# Designing a minibinder against a threonyl-tRNA synthetase editing domain

The target is a threonyl-tRNA synthetase editing domain-containing protein from Gammaproteobacteria.

Target sequence: MKLLVFHAKSFRFEPEKRSSELGPEAPPPGSSEITDALVAFVHCEPRDANRRDAVIKQAVKYFEWLSRKRELSKFLLHSFAHLDEERAPPEVALDLLGTLAEQLRGKGFEVLETPFGWSLSWTLATPGHPHAKTFKVL

Starting binder: QSQEIIFQIKRILFQLLLEMNEEEEDGDDEEDEDDGEELNSFLQMFLFLAPNEDTFDEEELSREAERLFRELEEFVERVRRRRRR

Co-folded model of the target and the binder:
């Protein structure tokens, strides 16, 4: 699993185009915005299917560390299968993202998810300092 | 051709981010806001190009990817030069 995570002053998105058969046929209603949040672009990898519980546990620990370092308690999770050449099957990615969101909510975090299987228009406002973004390989 | 260049952009950009993240995890917390702003620009350009490969013709995509790759190499060299002893 590869994670590109931003400290977002704001992140706004609208679903534009259905990109997977696992996506709903109608786009989810409206647009969404989150402020003062950790916005994670999540790339699920083929090997994640064979170590599901381990990679989720590692991801949760990493997000908890980021939450403490950035003093942020809100997350947005976005499935983004473009951080490497190989990607998990869409069904695996959907399950991993859903489980990750559930576990973070169970720890008391506010979690927003972008609609799976839809490409987005989006706007990200992030601080200029180097630590406002991280890349992690799990 | 353009896919190969985009792959090299990914490798270089994310290696730099991994190095910077390791320094923060180790508690070696040095900040350079100018590097951060340039890095944001490269990340946003990459995040635009990667999922939209199908929306450009091959020549246009190759030209943009090559320009981005050259700019990124120059940026990484500047950052690494500043971090050398």
């Amino acid at each position: 699993m590869k994670l590109l995570v931003f400290h977002a002053k704001s992140f706004r998105f609208e679903p534009e185009k259905r990109s997977s058969e696992l996506g709903p046929e109608a786009p989810p209603p409206g647009s969404s915005e989150i402020t003062d949040a950790l916005v994670a672009f999540v790339h699920c990898e083929p090997r994640d299917a064979n170590r599901r519980d381990a990679v989720i546990k590692q991801a949760v620990k990493y997000f908890e560390w980021l939450s403490r370092k950035r003093e942020l308690s809100k997350f947005l999770l976005h499935s983004f299968a473009h951080l490497d050449e190989e990607r998990a099957p869409p069904e695996v990615a959907l399950d991993l993202l859903g489980t990750l969101a559930e576990q973070l909510r169970g720890k008391g975090f506010e979690v927003l998810e972008t609609p799976f299987g839809w490409s987005l228009s989006w706007t990200l406002a992030t601080p200029g300092h180097p630590h406002a973004k991280t890349f992690k390989v799990l | 051709q353009s896919q190969e260049i985009i792959f090299q952009i990914k490798r270089i950009l994310f290696q730099l981010l991994l190095e910077m993240n390791e320094e923060e995890e180790d508690g070696d917390d040095e900040e350079d806001e100018d590097d951060g702003e340039e890095l944001n620009s490269f990340l946003q350009m990459f995040l635009f190009l990667a999922p939209n490969e199908d929306t450009f013709d091959e020549e246009e995509l190759s030209r943009e990817a090559e320009r981005l790759f050259r700019e990124l190499e120059e940026f990484v060299e500047r950052v690494r030069r500043r971090r050398r002893r």

Every structure and outcome here is a prediction, with no measurement of binding behind it.

## The helix faces near target Leu83 and Phe135

Problem: The starting binder is our template, the best design so far. Its Leu18, in helix 1, packs against target Phe135 and Val137, and its Leu39, in helix 2, against target Lys133. What follows from mutating leucine 18 to proline and leucine 39 to lysine?

Solution: The pair is predicted to be severely damaging, and no reliable binding pose emerges. Proline may break the helix, and the new lysine may repel target Lys133, but neither can be blamed individually.

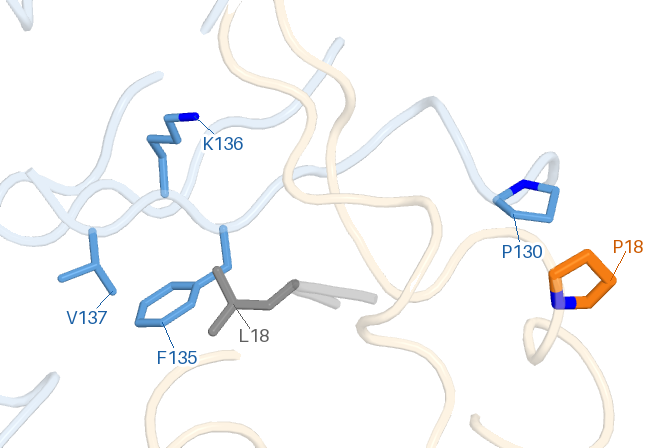
Leucine 18 to proline, overlaid on the template's pose near target Phe135 and Val137, with the old side chain gray, the new one orange and target residues blue. The close-ups each come from a single predicted structure, whose polar contacts are dashed; the text goes by what most predictions agree on, which may be fewer bonds.

Problem: Binder Phe46, in helix 2, only grazes target His82 and Leu83. What does changing phenylalanine 46 to isoleucine do?

Solution: It is predicted to be advantageous, and this mutant becomes the template. Ile46 makes no lasting target contact, but binder Lys10 and Gln44 gain hydrogen bonds to the backbone of target His82 and Leu124, respectively, while binder Leu18 leaves target Val137. The smaller side chain may let the helices settle better.

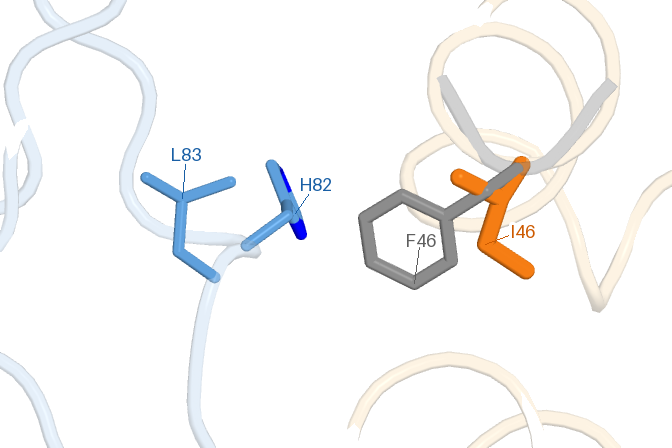
Phenylalanine 46 to isoleucine, beside target His82 and Leu83.

Problem: Binder Phe14, in helix 1, rests on target Leu83 and Phe135, while binder Asp32, in helix 2, brushes target Pro130. How does a mutant with phenylalanine 14 to leucine and aspartate 32 to threonine fare?

Solution: The mutations are predicted to be tolerated, with no real gain, so the template stays. Both new residues keep the old contacts, which probably explains the similar result.

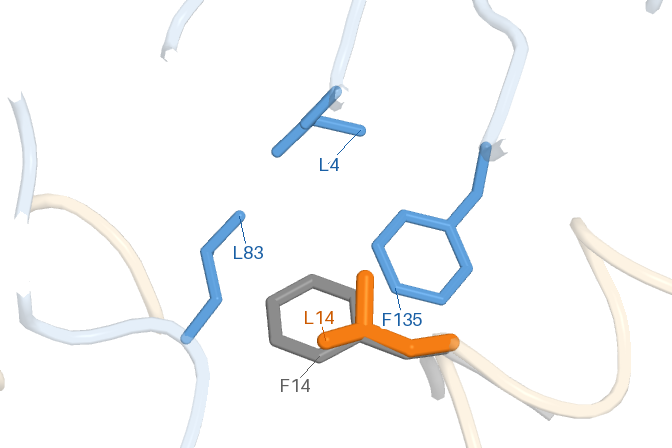
Phenylalanine 14 to leucine, with target Leu4, Leu83 and Phe135.

Problem: In helix 1, binder Asn21 hydrogen-bonds to target Tyr62 and lies against target Thr134. What happens with asparagine 21 to valine?

Solution: Valine is predicted to be highly damaging, leaving no dependable pose. Its side chain cannot hydrogen-bond and its branching suits helices poorly, so the loss may reflect both chemistry and shape.

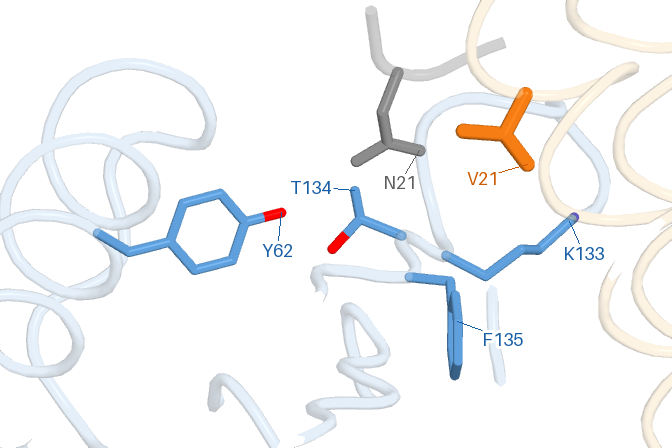
Asparagine 21 to valine, overlaid on the template's pose near target Tyr62 and Thr134.

Problem: Return to binder Phe14 and its partners, target Leu83 and Phe135. What does phenylalanine 14 to leucine do alone?

Solution: The change is predicted to be neutral, and the template keeps phenylalanine. Leu14 covers the same partners, suggesting that this patch needs hydrophobic bulk but not necessarily a ring. Binder Gln44 loses its bond to target Leu124 without evident cost.

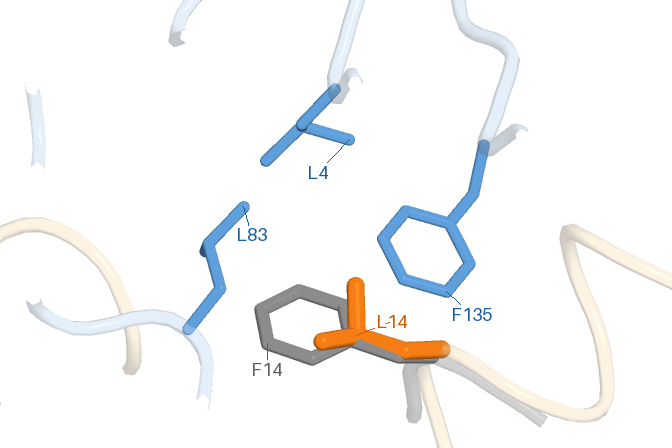
Phenylalanine 14 to leucine as a single mutation, near target Leu83 and Phe135.

## Contacts around target Glu85 and Lys133

Problem: Binder Phe7, early in helix 1, packs against target Glu85, and binder Gln44, in helix 2, bonds to the backbone of target Leu124. What comes of phenylalanine 7 to tyrosine with glutamine 44 to leucine?

Solution: This mutant is predicted to be strongly damaging and is set aside. Tyr7 touches target Asp84 and Glu85, and binder Arg11 gains a salt bridge to the latter. Leu44 has no stable partner, and binder Leu47 loses target Phe41. These contacts do not readily explain so large a drop, since the Gln44 bond has vanished harmlessly before.

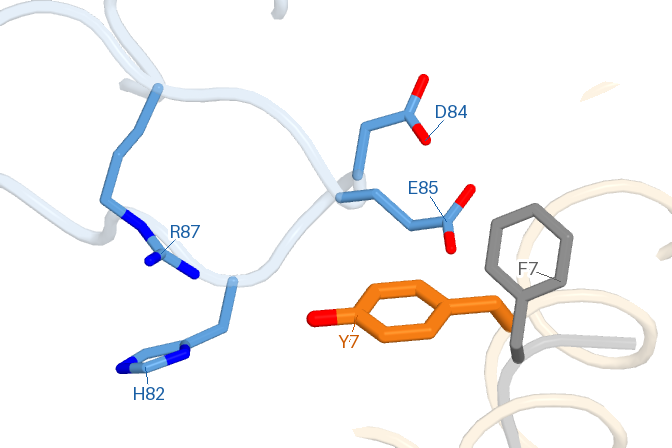
Phenylalanine 7 to tyrosine, near target Asp84 and Glu85.

Problem: In helix 2, binder Asn40 hydrogen-bonds to target Lys133 and the backbone of target Pro127, while binder Leu43 packs against target Leu4, Phe6 and Lys133. What if we change asparagine 40 to histidine and leucine 43 to phenylalanine?

Solution: Together they are predicted to be very damaging, with no credible pose, and the template stands. Two rings on neighboring helical turns may overcrowd a close fit, though their shares of the harm cannot be separated.

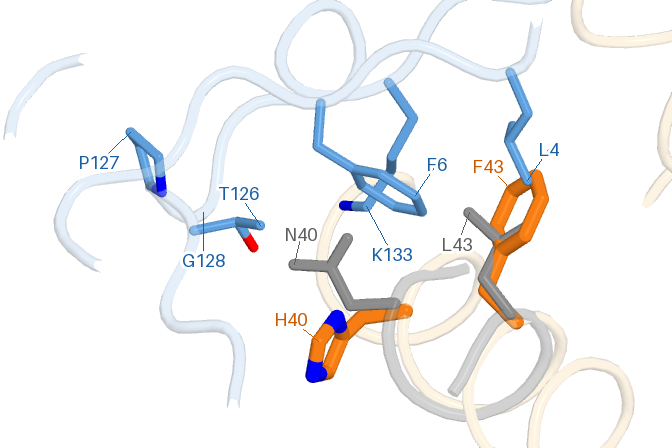
Asparagine 40 to histidine and leucine 43 to phenylalanine, near target Leu4, Phe6, Pro127 and Lys133.

Problem: Binder Gly36, in helix 2, hydrogen-bonds through its backbone to target Lys133. What is the effect of glycine 36 to histidine?

Solution: The effect is predicted to be severely damaging, so glycine stays. His36 bonds to target Lys133 and the backbone of target Pro130, but binder Glu37 and Asn40 lose their bonds to the backbone of target Gly128 and Pro127, and binder Leu43 loses target Phe6. The added bulk probably pushes the helix away from the target's loop.

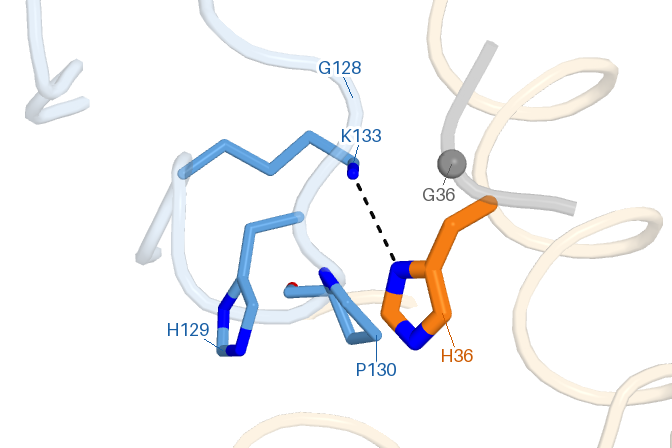
Glycine 36 to histidine, beside target Gly128, Pro130 and Lys133.

Problem: Binder Glu25, in the loop between helices 1 and 2, has no persistent partner in this template, while binder Leu43 sits on target Leu4, Phe6 and Lys133. How about glutamate 25 to leucine with leucine 43 to phenylalanine?

Solution: The combination is predicted to be heavily damaging and is dropped. Leu25 finds no partner and Phe43 keeps the old ones, but binder Gly36 loses its bond to target Lys133 and binder Asn40 stops packing there. Both mutants with Phe43 fare badly, which suggests crowding, though neither tests it alone.

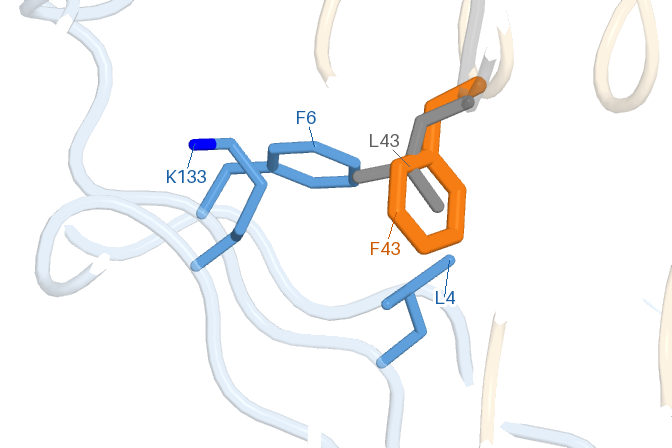
Leucine 43 to phenylalanine, against target Leu4, Phe6 and Lys133.

## The rim of the interface

Problem: Binder Phe7 touches target Glu85, and binder Thr55, in a loop after helix 2, has no regular target contact. What do phenylalanine 7 to methionine and threonine 55 to glutamate bring?

Solution: They are predicted to be advantageous, and both join Ile46 in the template. Met7 packs against target Asp84 and Glu85, and binder Arg11 forms a salt bridge with the latter, while Glu55 remains unpartnered. Flexible methionine may suit this edge, but the damaging mutant with Tyr7 gained the same contacts, and neither mutation can take sole credit.

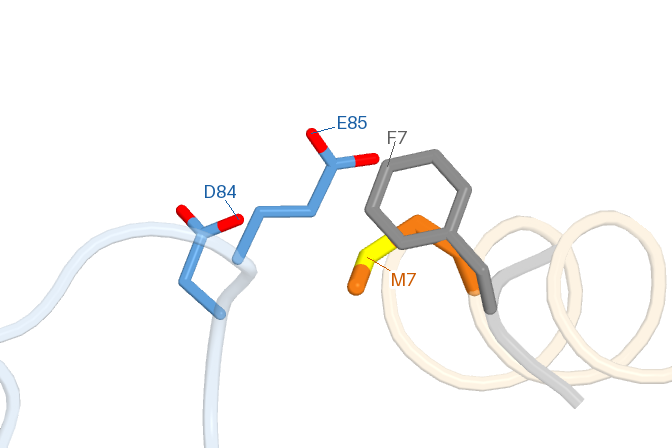
Phenylalanine 7 to methionine, against target Asp84 and Glu85.

Problem: Binder Lys10, in helix 1, donates a hydrogen bond to the backbone of target His82. Where does lysine 10 to methionine lead?

Solution: Methionine is predicted to be tolerated, and the template is unchanged. Met10 packs against target His82 and Leu83, plausibly making up for the lost bond.

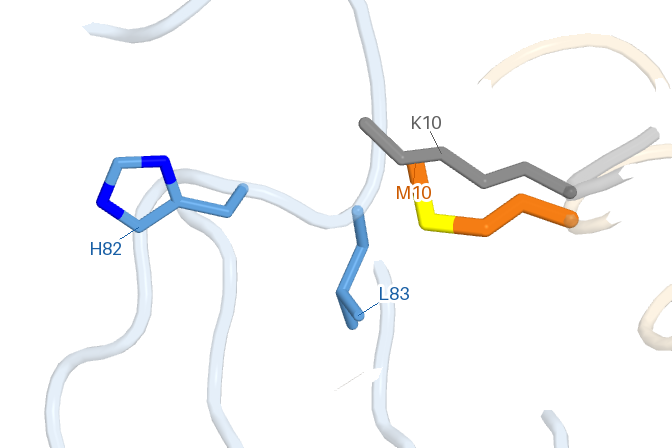
Lysine 10 to methionine, near target His82 and Leu83.

Problem: Near the start of helix 2, binder Glu33 leans on target His129. What happens with glutamate 33 to aspartate?

Solution: The shortening is predicted to be inconsequential and is not kept. Asp33 retains the charge but only skims target Gly128, His129 and Pro130, so the original packing seems to matter little.

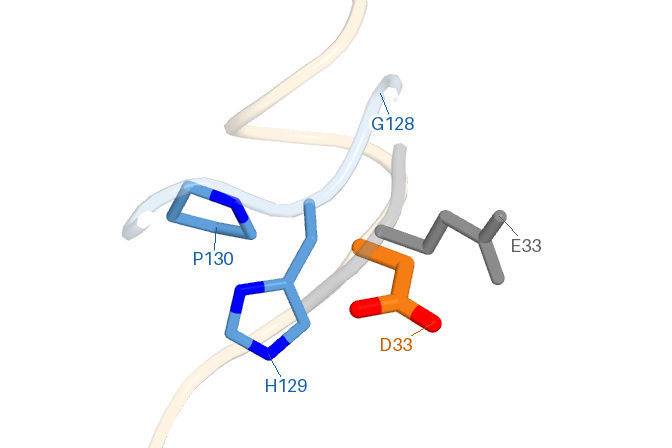
Glutamate 33 to aspartate, beside target Gly128, His129 and Pro130.

Problem: Binder Asp29, in the loop before helix 2, packs against target His131 and hydrogen-bonds to it. What does aspartate 29 to asparagine do?

Solution: This swap is predicted to be tolerated without benefit, so aspartate remains. Asn29 loses the packing but keeps the hydrogen bond, which apparently needs no negative charge.

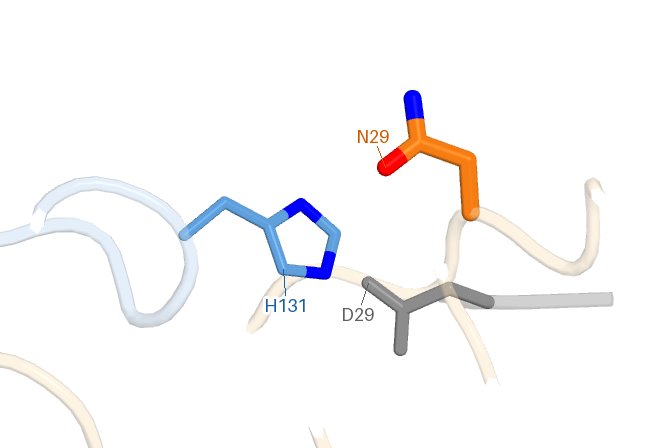
Aspartate 29 to asparagine, with target His131.

Problem: At the end of helix 2, binder Ala50 lightly touches target His82. How does alanine 50 to glutamine fare?

Solution: Glutamine is predicted to be damaging, and the template keeps alanine. Gln50 packs against target Phe80 and His82, but binder Pro51 loses target Phe80, binder Leu47 loses target Phe41, and binder Glu37 stops packing on target Gly128. The longer side chain seems to win its contacts by displacing others.

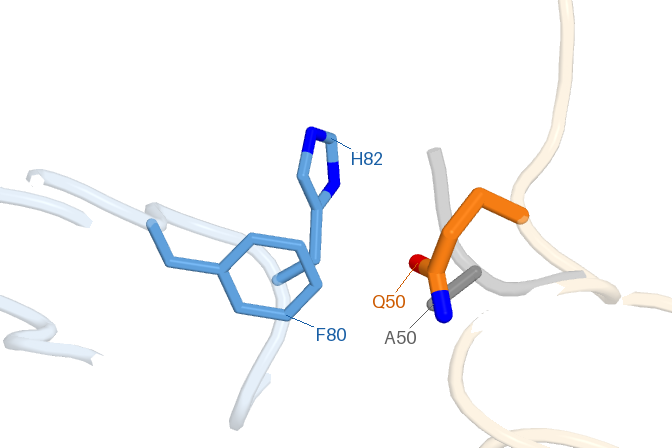
Alanine 50 to glutamine, near target Phe80 and His82.

## Along the target from Gly128 to Phe135

Problem: Consider again binder Glu33, resting on target His129. What follows from glutamate 33 to arginine?

Solution: The charge reversal is predicted to be advantageous, and Arg33 enters the template. It scarcely reaches target Gly128, but binder Leu17 gains packing against target Lys133 and Thr134, and binder Asn21 bonds to the backbone of target Lys133. Binder Glu24 and Glu25 lose salt bridges to target Arg70 and Lys136. Since aspartate made no difference, the positive charge may help indirectly, perhaps by easing repulsion within this very acidic stretch of the binder.

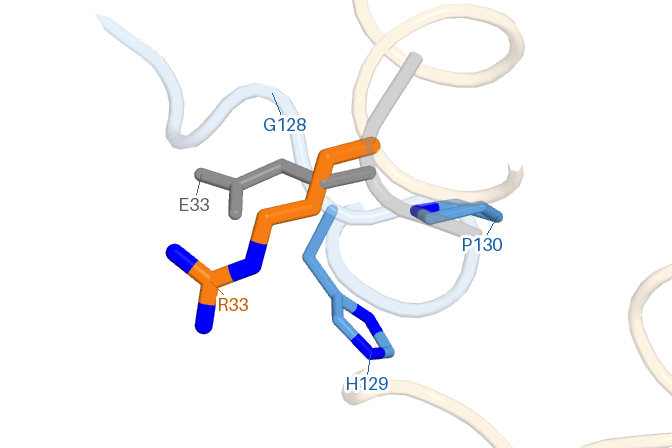
Glutamate 33 to arginine, beside target Gly128, His129 and Pro130.

Problem: Binder Asn21 now bonds to the backbone of target Lys133 and Phe135 and packs against target Thr134. What about asparagine 21 to glutamine?

Solution: The longer amide is predicted to be tolerated, and the template is retained. Gln21 keeps the packing and the bond to target Phe135. Set beside valine, this suggests that the site favors a side chain able to hydrogen-bond.

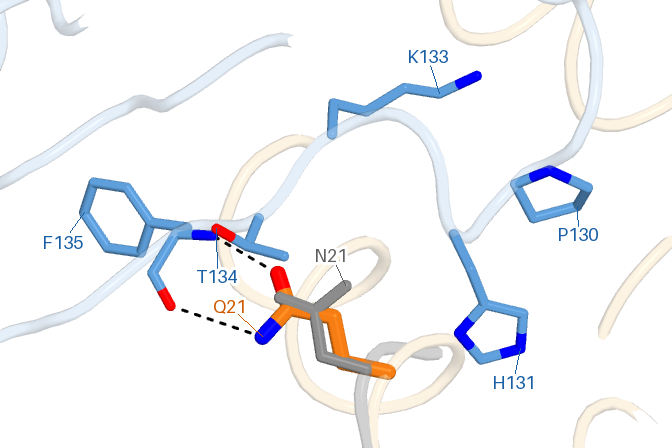
Asparagine 21 to glutamine, near target Lys133, Thr134 and Phe135.

Problem: Binder Gly36 still bonds through its backbone to target Lys133. What does glycine 36 to histidine do in the present template?

Solution: Once more it is predicted to be strongly damaging. His36 touches target Pro130 and bonds to target Lys133, but binder Met20 and Asp32 lose target Pro130, and binder Glu37 again loses its backbone bond to target Gly128. The repeated loss suggests too little room for a ring.

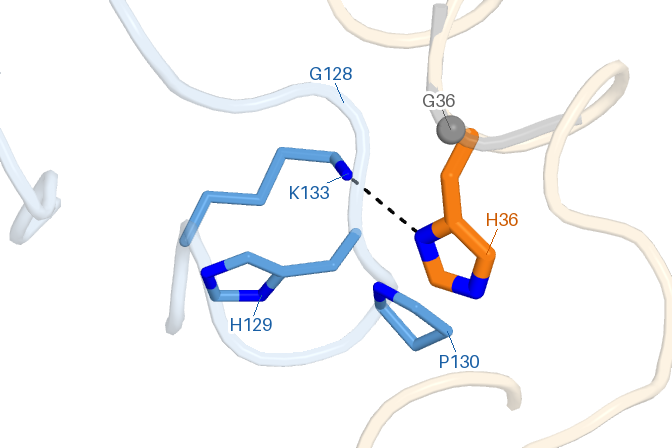
Glycine 36 to histidine, near target Gly128, Pro130 and Lys133.

## The whole interface

The best design carries phenylalanine 7 to methionine, glutamate 33 to arginine, phenylalanine 46 to isoleucine and threonine 55 to glutamate. It is predicted to be far better than the starting binder, with a confidently modelled interface.

Final binder: QSQEIIMQIKRILFQLLLEMNEEEEDGDDEEDRDDGEELNSFLQMILFLAPNEDEFDEEELSREAERLFRELEEFVERVRRRRRR

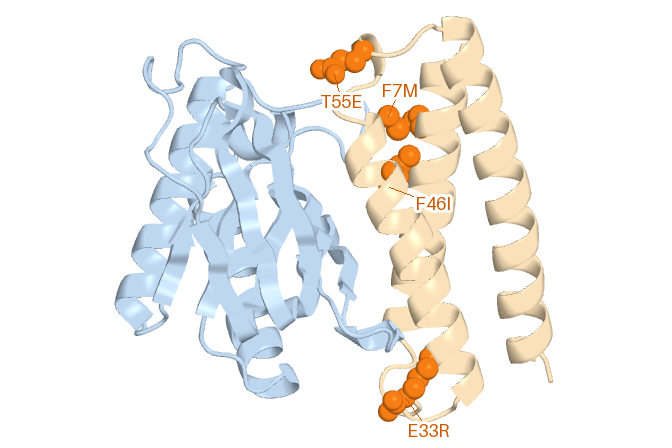
The final complex, with the target pale blue, the binder pale orange and side chains that differ from the start as orange spheres.

The predictions favor hydrophobic side chains on both helices. Binder Phe14, Leu17 and Leu18 cover target Phe135, with leucine also acceptable at 14. Binder Leu43 and Leu47 cover target Leu4 and Phe6, and Leu47 extends to target Phe41, Phe80 and Trp122.

Beside this packing, the predictions favor a close polar fit: an amide at binder position 21 for the target's strand backbone, and binder Gly36, Glu37 and Asn40 for target Pro127, Gly128 and Lys133. At the rim they favor isoleucine at binder position 46, arginine at 33, and methionine at 7 together with glutamate at 55, while positions 10 and 29 allow some variation.

In the binder, they argue against valine at 21 and added bulk at 36 or 50. Proline at 18, lysine at 39, tyrosine at 7, leucine at 25 or 44, and rings at 40 or 43 are suspect, though tested only in pairs. Above all, avoid a side chain that gains contacts by displacing those of its neighbors.